# Side-chain preferences at an antibody interface with YhbY

The starting design was an antibody Fv against the Escherichia coli RNA-binding protein YhbY.

Target sequence: MNLSTKQKQHLKGLAHPLKPVVLLGSNGLTEGVLAEIEQALEHHELIKVKIATEDRETKTLIVEAIVRETGACNVQVIGKTLVLYRPTKERKISLPR

Starting Fv: VH: QVQLQESGPGLVKPSETLSLTCTVSGFSISNDIWHWVRQAPGKGLEWLGVISGSGATKYNTPFTSRLTISVDTSKNQFSLKLSSVTAADTAVYYCARFRIRRPSHWGQGTLVTVSS VL: EIVLTQSPDFQSVTPKEKVTITCRASQSIDKNLHWYQQKPDQSPKLLIKHAKTLQSGIPSRFSGSGSGTDFTLTINSLEAEDAATYYCQQHDFILFTFGQGTKLEIK

Co-folded model of the target and the binder:
Amino acid sequence: MNLSTKQKQHLKGLAHPLKPVVLLGSNGLTEGVLAEIEQALEHHELIKVKIATEDRETKTLIVEAIVRETGACNVQVIGKTLVLYRPTKERKISLPR
Amino acid sequence: QVQLQESGPGLVKPSETLSLTCTVSGFSISNDIWHWVRQAPGKGLEWLGVISGSGATKYNTPFTSRLTISVDTSKNQFSLKLSSVTAADTAVYYCARFRIRRPSHWGQGTLVTVSS
Amino acid sequence: EIVLTQSPDFQSVTPKEKVTITCRASQSIDKNLHWYQQKPDQSPKLLIKHAKTLQSGIPSRFSGSGSGTDFTLTINSLEAEDAATYYCQQHDFILFTFGQGTKLEIK
């Protein structure tokens, strides 16, 4: 899904006070981690995922895989934190036009 | 449906560079992660490395100094270069796509022989 | 680095018998373990994903079990067409590892 610059900025503001709800462990990106991310997205629509890796290439691969497997939008990556957005049918978060 | 096809020279001289290309059809290379795997005659499968559509890579540790994987999104292709080859690099080379929640896809494989 | 060790390396089996192949990981990989079948001159074929999930089109005589470090592929009532080499695989989308393979032959 594609978000406008205005929509991303809005989501970044909403995400700022949030804490990561999913942490990637030593096993990296697995079916269990993806299920955890899916559940968090269904509940919150906007979440933070902590990707504890020291390697930039590895972080890029993980971020891209998460987006691909979940269909969520990459709102922002700051340091080791990925901000994801995926609306539910309930549209719990309103986006600006 | 996704299809992968390896291409490149079947014979490479020792100390030279082995170069292969995988052509992807039925799916945009930009939207996934793509792999090279090889199998020496009579031996097991050996993962070489991965590239995403954005060009991010990770290589299996024994190959980090010799292996380069690249992507050409305009041709929907990704490629492998393995430098300084020896007879130990003689193998069938496969390109592949592995997904957590989707079926795997493999090319048919191409034999590369390293010989004088 | 995760190492996958299969056992046995080779097994000669009689049709209709039950066959068990094991894969052991050097550290816990939860259920992130997949099984492939490879026949001569063919690409590997995915049989089982996430330790236990049988793939579409794969006969029900194949099953998988395990989690953590110990995993098993079982073929109930072996068919002649099941003569092949079997590989376990794990990956975290960053690093990928195959077991060394188990070759099954028909007696």

Every structure and effect described here was predicted, and none was measured. Numbering is sequential along each chain; antibody residues carry VH or VL, and unprefixed residues belong to YhbY.

The Fv sat across a largely helical surface. VH I33, VH A56 and VL I94 gathered around L61, while VH S52 and VH S54 hydrogen-bonded to E64. CDR-H3 covered E31 and L34, and CDR-L3 lay beside the loop containing N27. Each trial applied several swaps to the baseline, the best design up to that point.

## The helical face and its flanks

Trial 1 combined VH D32E/R101L with VL F93Q. VH D32 had been salt-bridged to R68 and VH R101 to E31 and E38, while VL F93 rested on L29 and A65. Predicted binding was reduced. VH E32 kept its bridge and VL Q93 hydrogen-bonded to R68, but VH L101, lying against L34, could not pair with the glutamates. Lost charge pairing or aromatic packing may have contributed.

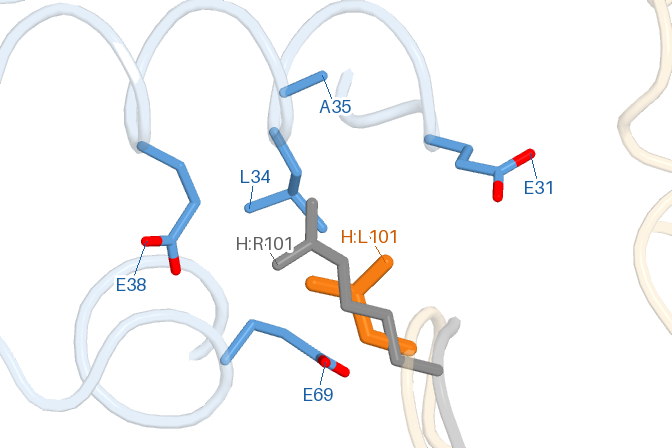
VH R101L near E31, L34, E38 and E69, with the old side chain gray, the new one orange and target residues blue. Throughout, dashed lines are the polar contacts of just the one model drawn; the text follows the consensus of the predictions, so the two can differ.

Trial 2 joined VH I33H/R101L to VL D92L. VH I33 had touched L61, VH R101 had paired with E31 and E38, and VL D92 had skimmed N27 through L29. Predicted affinity increased, making this the baseline. VH H33 lay against L61 and R68 and hydrogen-bonded to E64 and the L61 backbone; VH L101 contacted E31 and L34, and VL L92 met N27. Histidine's polar ring plausibly suited this mixed surface, although no swap was isolated.

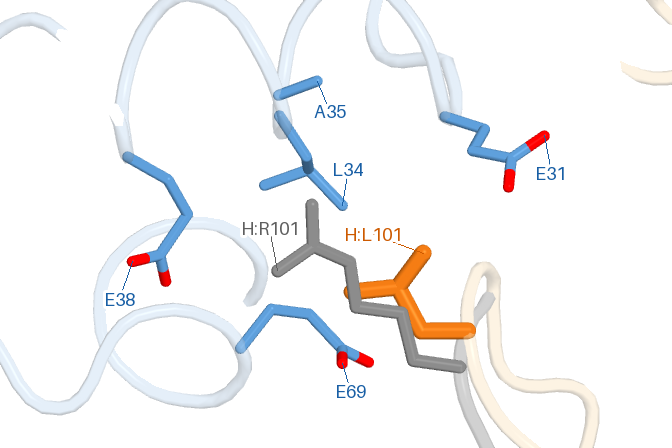
VH R101L beside target residues E31, L34, E38 and E69.

In trial 3, VH H33L with VL L92N/F93N replaced that histidine, the leucine on N27 and a phenylalanine now touching S26, G28 and I62. Predicted binding was unchanged, and the baseline stayed. VH L33 fitted against L61, E64, A65 and R68 without hydrogen bonds, and VL N92 still met N27. VL N93 bonded to the S26 backbone, perhaps offsetting the loss of histidine.

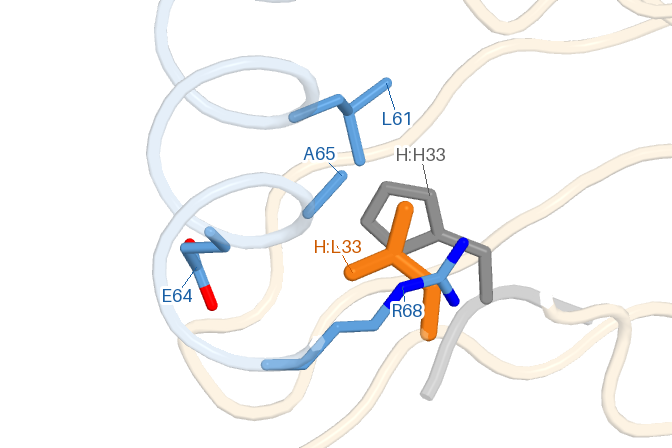
VH H33L among L61, E64, A65 and R68.

Trial 4 made VH D32E/H33T and VL N32S, altering the aspartate paired with R68, the histidine on L61 and E64, and an asparagine against T30. The variant came out far behind in the prediction. Both new VH residues only grazed R68, although VL S32 bonded to the E31 backbone. Threonine was probably too short to take over the histidine's contacts.

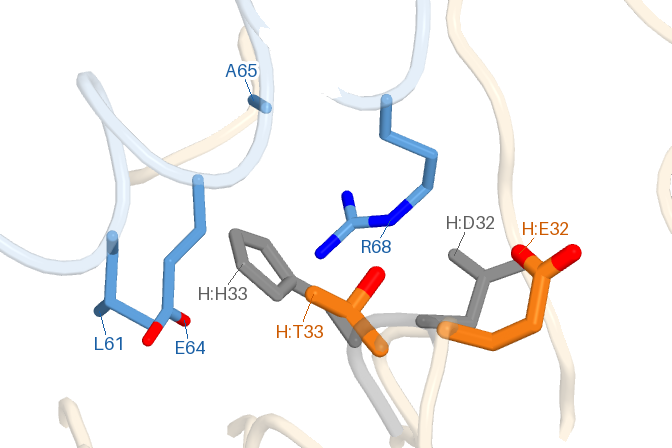
VH D32E/H33T with L61, E64, A65 and R68.

Trial 5 paired VH S28P/H33L with VL H91D. Unlike the histidine bonded to E64, VH S28 had no stable contact, and VL H91 merely brushed L29. Predicted affinity decreased. VH L33 again offered packing alone, neither other new residue engaged the target, and VL H50 lost its hydrogen bond to E31. The missing polar contacts may have gone uncompensated here.

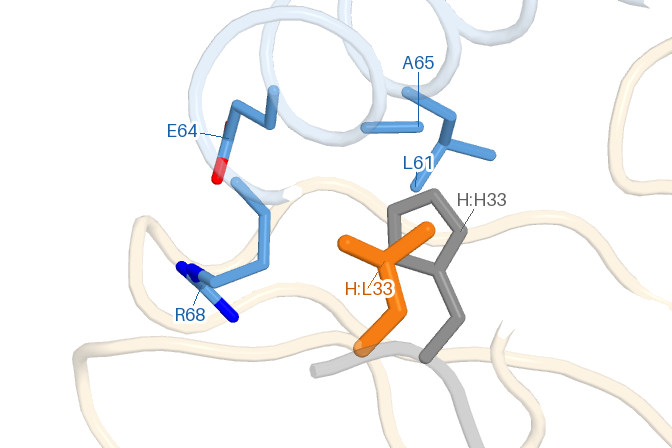
VH H33L against the helix bearing L61, E64, A65 and R68.

## The N27 loop and the neighboring helices

Trial 6 introduced VH D32E and VL F93N/I94F. VH D32 had paired with R68, VL F93 had touched S26, G28 and I62, and VL I94 had rested on L61. Predicted binding was slightly improved, and the swaps were carried forward. VH E32 retained the salt bridge, VL N93 bonded to the S26 backbone, and VL F94 covered L61 and I62. A polar group facing the loop and a ring facing the hydrophobic patch may have been the better match.

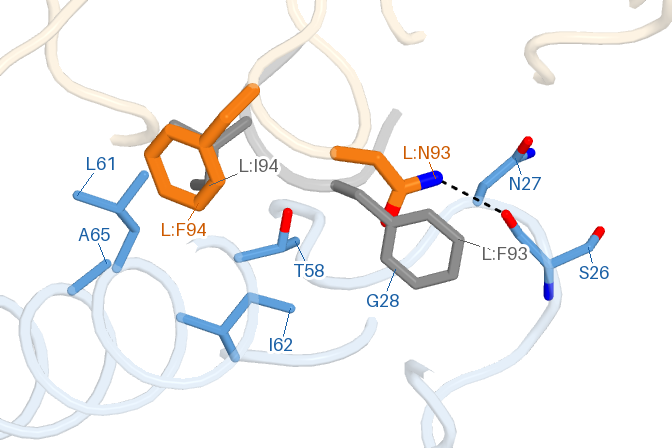
VL F93N/I94F near S26, G28, L61 and I62.

Trial 7 tested VH S28P/S104D with VL D30S. Of the old residues, only VL D30 had a steady partner, hydrogen-bonding to N27. The prediction was level with the baseline, which was kept. VL S30 leaned on N27, and a new bond from VL N32 to the N27 backbone possibly made up the difference.

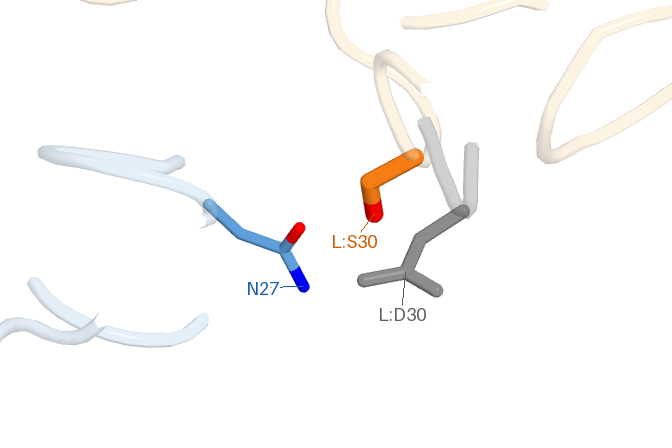
VL D30S beside target residue N27.

Trial 8 comprised VH S30T/H33Q and VL I29V. VH H33 had contacted L61, A65 and R68 and bonded to E64; VH S30 had no lasting contact, and VL I29 scarcely reached N27. Predicted binding was reduced. VH Q33 touched L61 and bonded to its backbone but lacked the E64 bond, suggesting that polarity alone could not replace the ring.

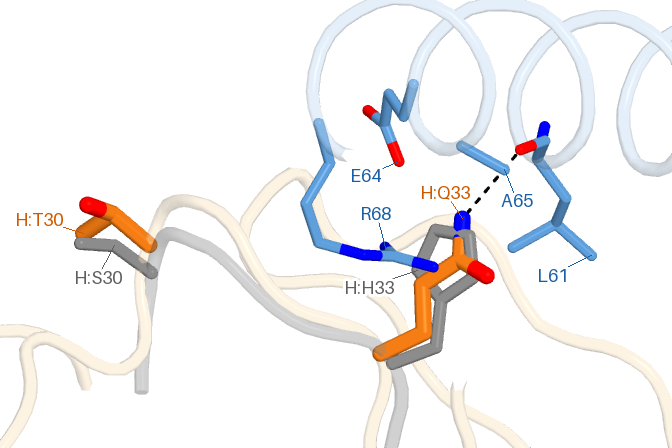
VH S30T/H33Q with L61, E64, A65 and R68.

In trial 9, VH W34I/R102G accompanied VL N32S. VH W34 had no steady target contact, VH R102 had grazed E69, and VL N32 had lain against T30. The variant came out slightly ahead in the prediction and became the baseline. The new residues made marginal contact at most, while VH L101 gained a backbone hydrogen bond to E69 and VH R99 traded its E69 salt bridge for packing. Glycine may have let CDR-H3 settle differently, but the contacts gave no clear explanation.

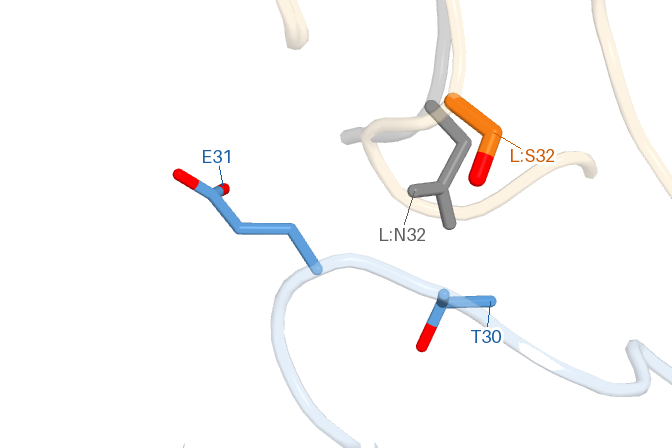
VL N32S next to T30 and E31.

## CDR-H2 and the helix from E57 to E69

Trial 10 combined VH K58L with VL S28E/N93S. VH K58 had bonded to T58 and touched L61, VL S28 had skimmed N27, and VL N93 had bonded to S26. Predicted binding was unchanged, so the baseline stood. Both hydrogen bonds disappeared, but VH L58 stayed on L61 and VL F94 reached A65, packing that perhaps compensated.

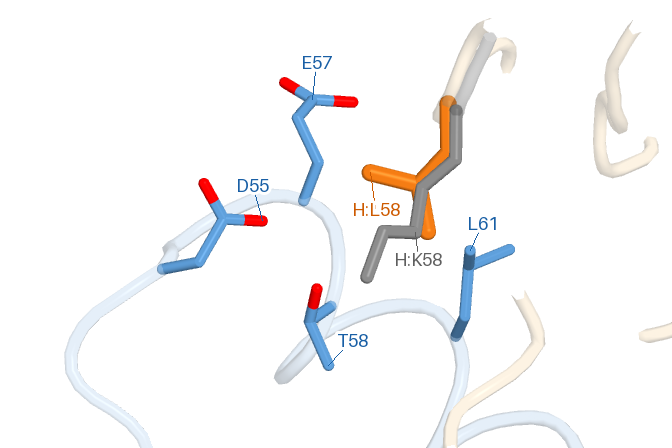
VH K58L near D55, E57, T58 and L61.

Trial 11 made VH H33P/T57S and VL N93Q. VH H33 had bonded to E64 and R68, the VH T57 backbone to E57, and VL N93 to S26. Predicted affinity decreased. VH S57 and VL Q93 preserved their bonds, whereas VH P33 only rested on R68. Proline, whose side chain cannot hydrogen-bond, was the likeliest cause.

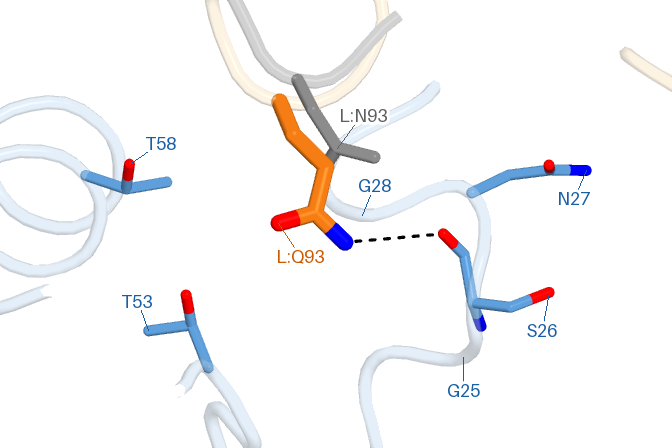
VL N93Q beside S26, N27 and G28.

Trial 12 applied VH H33L/T57S with VL K52T, changing the same VH residues on E64, R68 and E57, plus a lysine without a stable partner. It came out behind in the prediction. VH S57 kept the backbone bond, but VH L33 only brushed L61, A65 and R68, again implicating the loss of histidine.

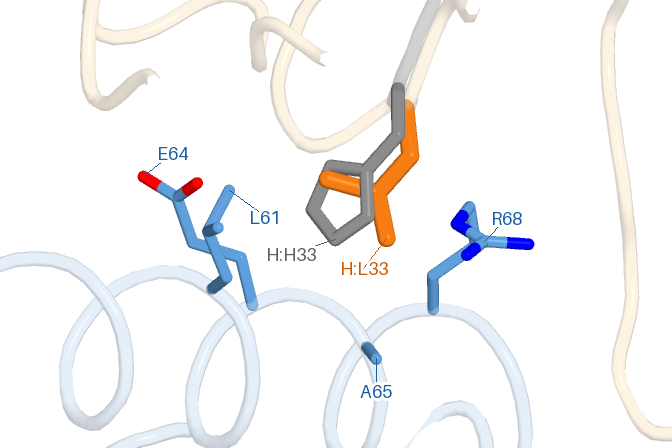
VH H33L facing L61, E64, A65 and R68.

## The edges of the interface

Trial 13 tested VH N31R/S54H/L101R. VH N31 had contacted E64 and R68, VH S54 had bonded to E64, and VH L101 had lain on L34 and E69. Predicted affinity held steady, and the swaps were not kept. VH R31 additionally reached V67, VH H54 maintained the E64 bond, and VH R101 restored the bridges to E31 and E38. The cost of desolvating those charges may have cancelled their benefit.

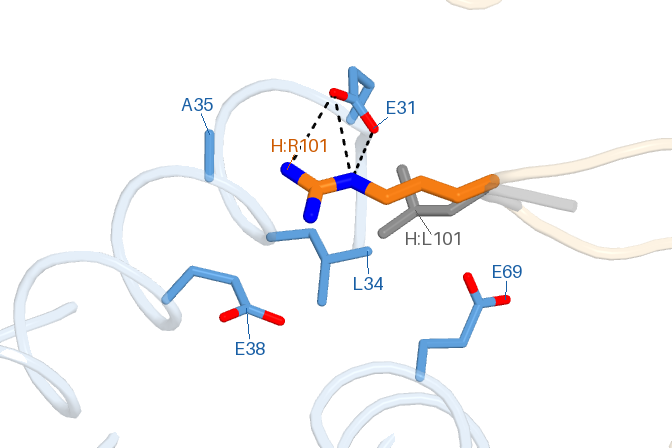
VH L101R with E31, L34, E38 and E69.

Trial 14, VL I29V/D30G/F96Y, changed residues whose only contact was a glancing one between VL D30 and N27. Predicted binding was unchanged, as was the baseline. VL V29 and VL G30 hardly reached N27 and VL Y96 found no partner, so these positions probably contributed little directly.

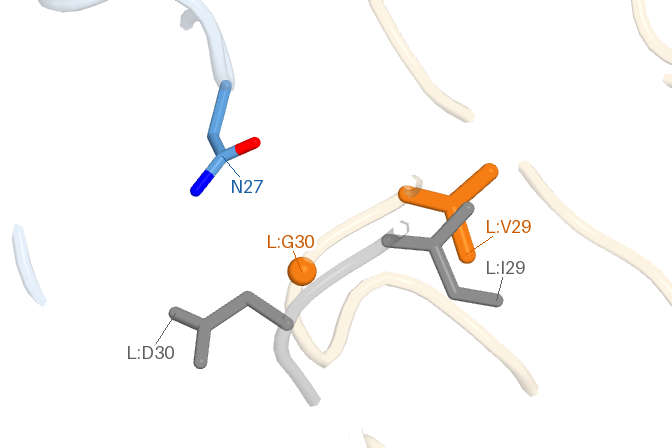
VL I29V/D30G near N27.

Trial 15 brought together VH S28P/T57S and VL Q55M. Only VH T57 had engaged the target, through its backbone bond to E57. The variant came out even in the prediction and was not retained. VH S57 made the same bond, which presumably depended little on the side chain.

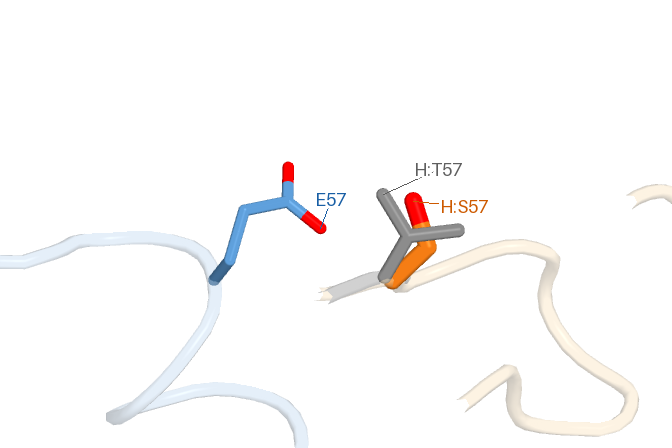
VH T57S beside target residue E57.

## The interface as a whole

The best design came from trial 9 and carried VH D32E/I33H/W34I/R101L/R102G and VL N32S/D92L/F93N/I94F. Its predicted binding was greatly improved over the start, and its interface was modelled with confidence.

Final Fv: VH: QVQLQESGPGLVKPSETLSLTCTVSGFSISNEHIHWVRQAPGKGLEWLGVISGSGATKYNTPFTSRLTISVDTSKNQFSLKLSSVTAADTAVYYCARFRILGPSHWGQGTLVTVSS VL: EIVLTQSPDFQSVTPKEKVTITCRASQSIDKSLHWYQQKPDQSPKLLIKHAKTLQSGIPSRFSGSGSGTDFTLTINSLEAEDAATYYCQQHLNFLFTFGQGTKLEIK

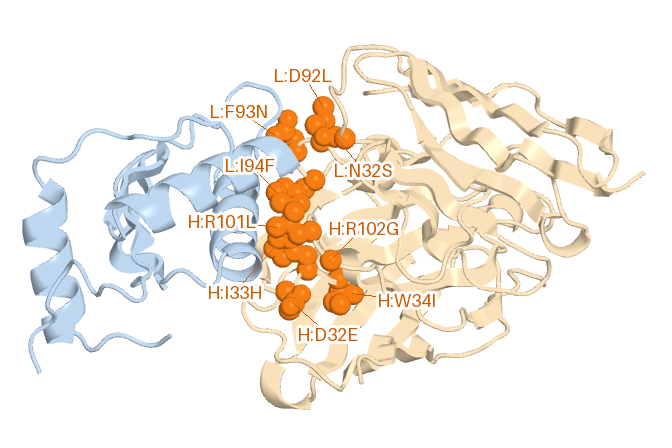
The final complex, with YhbY pale blue, the Fv pale orange and side chains that differ from the start as orange spheres.

The predictions most consistently favored histidine at VH 33, packing on L61 and A65 while hydrogen-bonding to E64 and R68. Although no swap was tested alone, variants with threonine, glutamine or proline there fell behind, and those with leucine at best drew level, so these are the replacements to avoid.

Around that position, the favored arrangement had hydrogen-bonding side chains at VH 52 and VH 54 for E64, a hydrophobic VH 100 on L29 and L34, and an aromatic VL 94 over L61 and I62. Leucine at VL 92 and a small polar residue at VL 93 faced the N27 loop. VH 101 accepted leucine or arginine, both of which reached L34. Extra salt bridges at the rim brought no reliable gain in predicted affinity; the predictions instead favored close packing combined with hydrogen bonds along the helix from L61 to E69.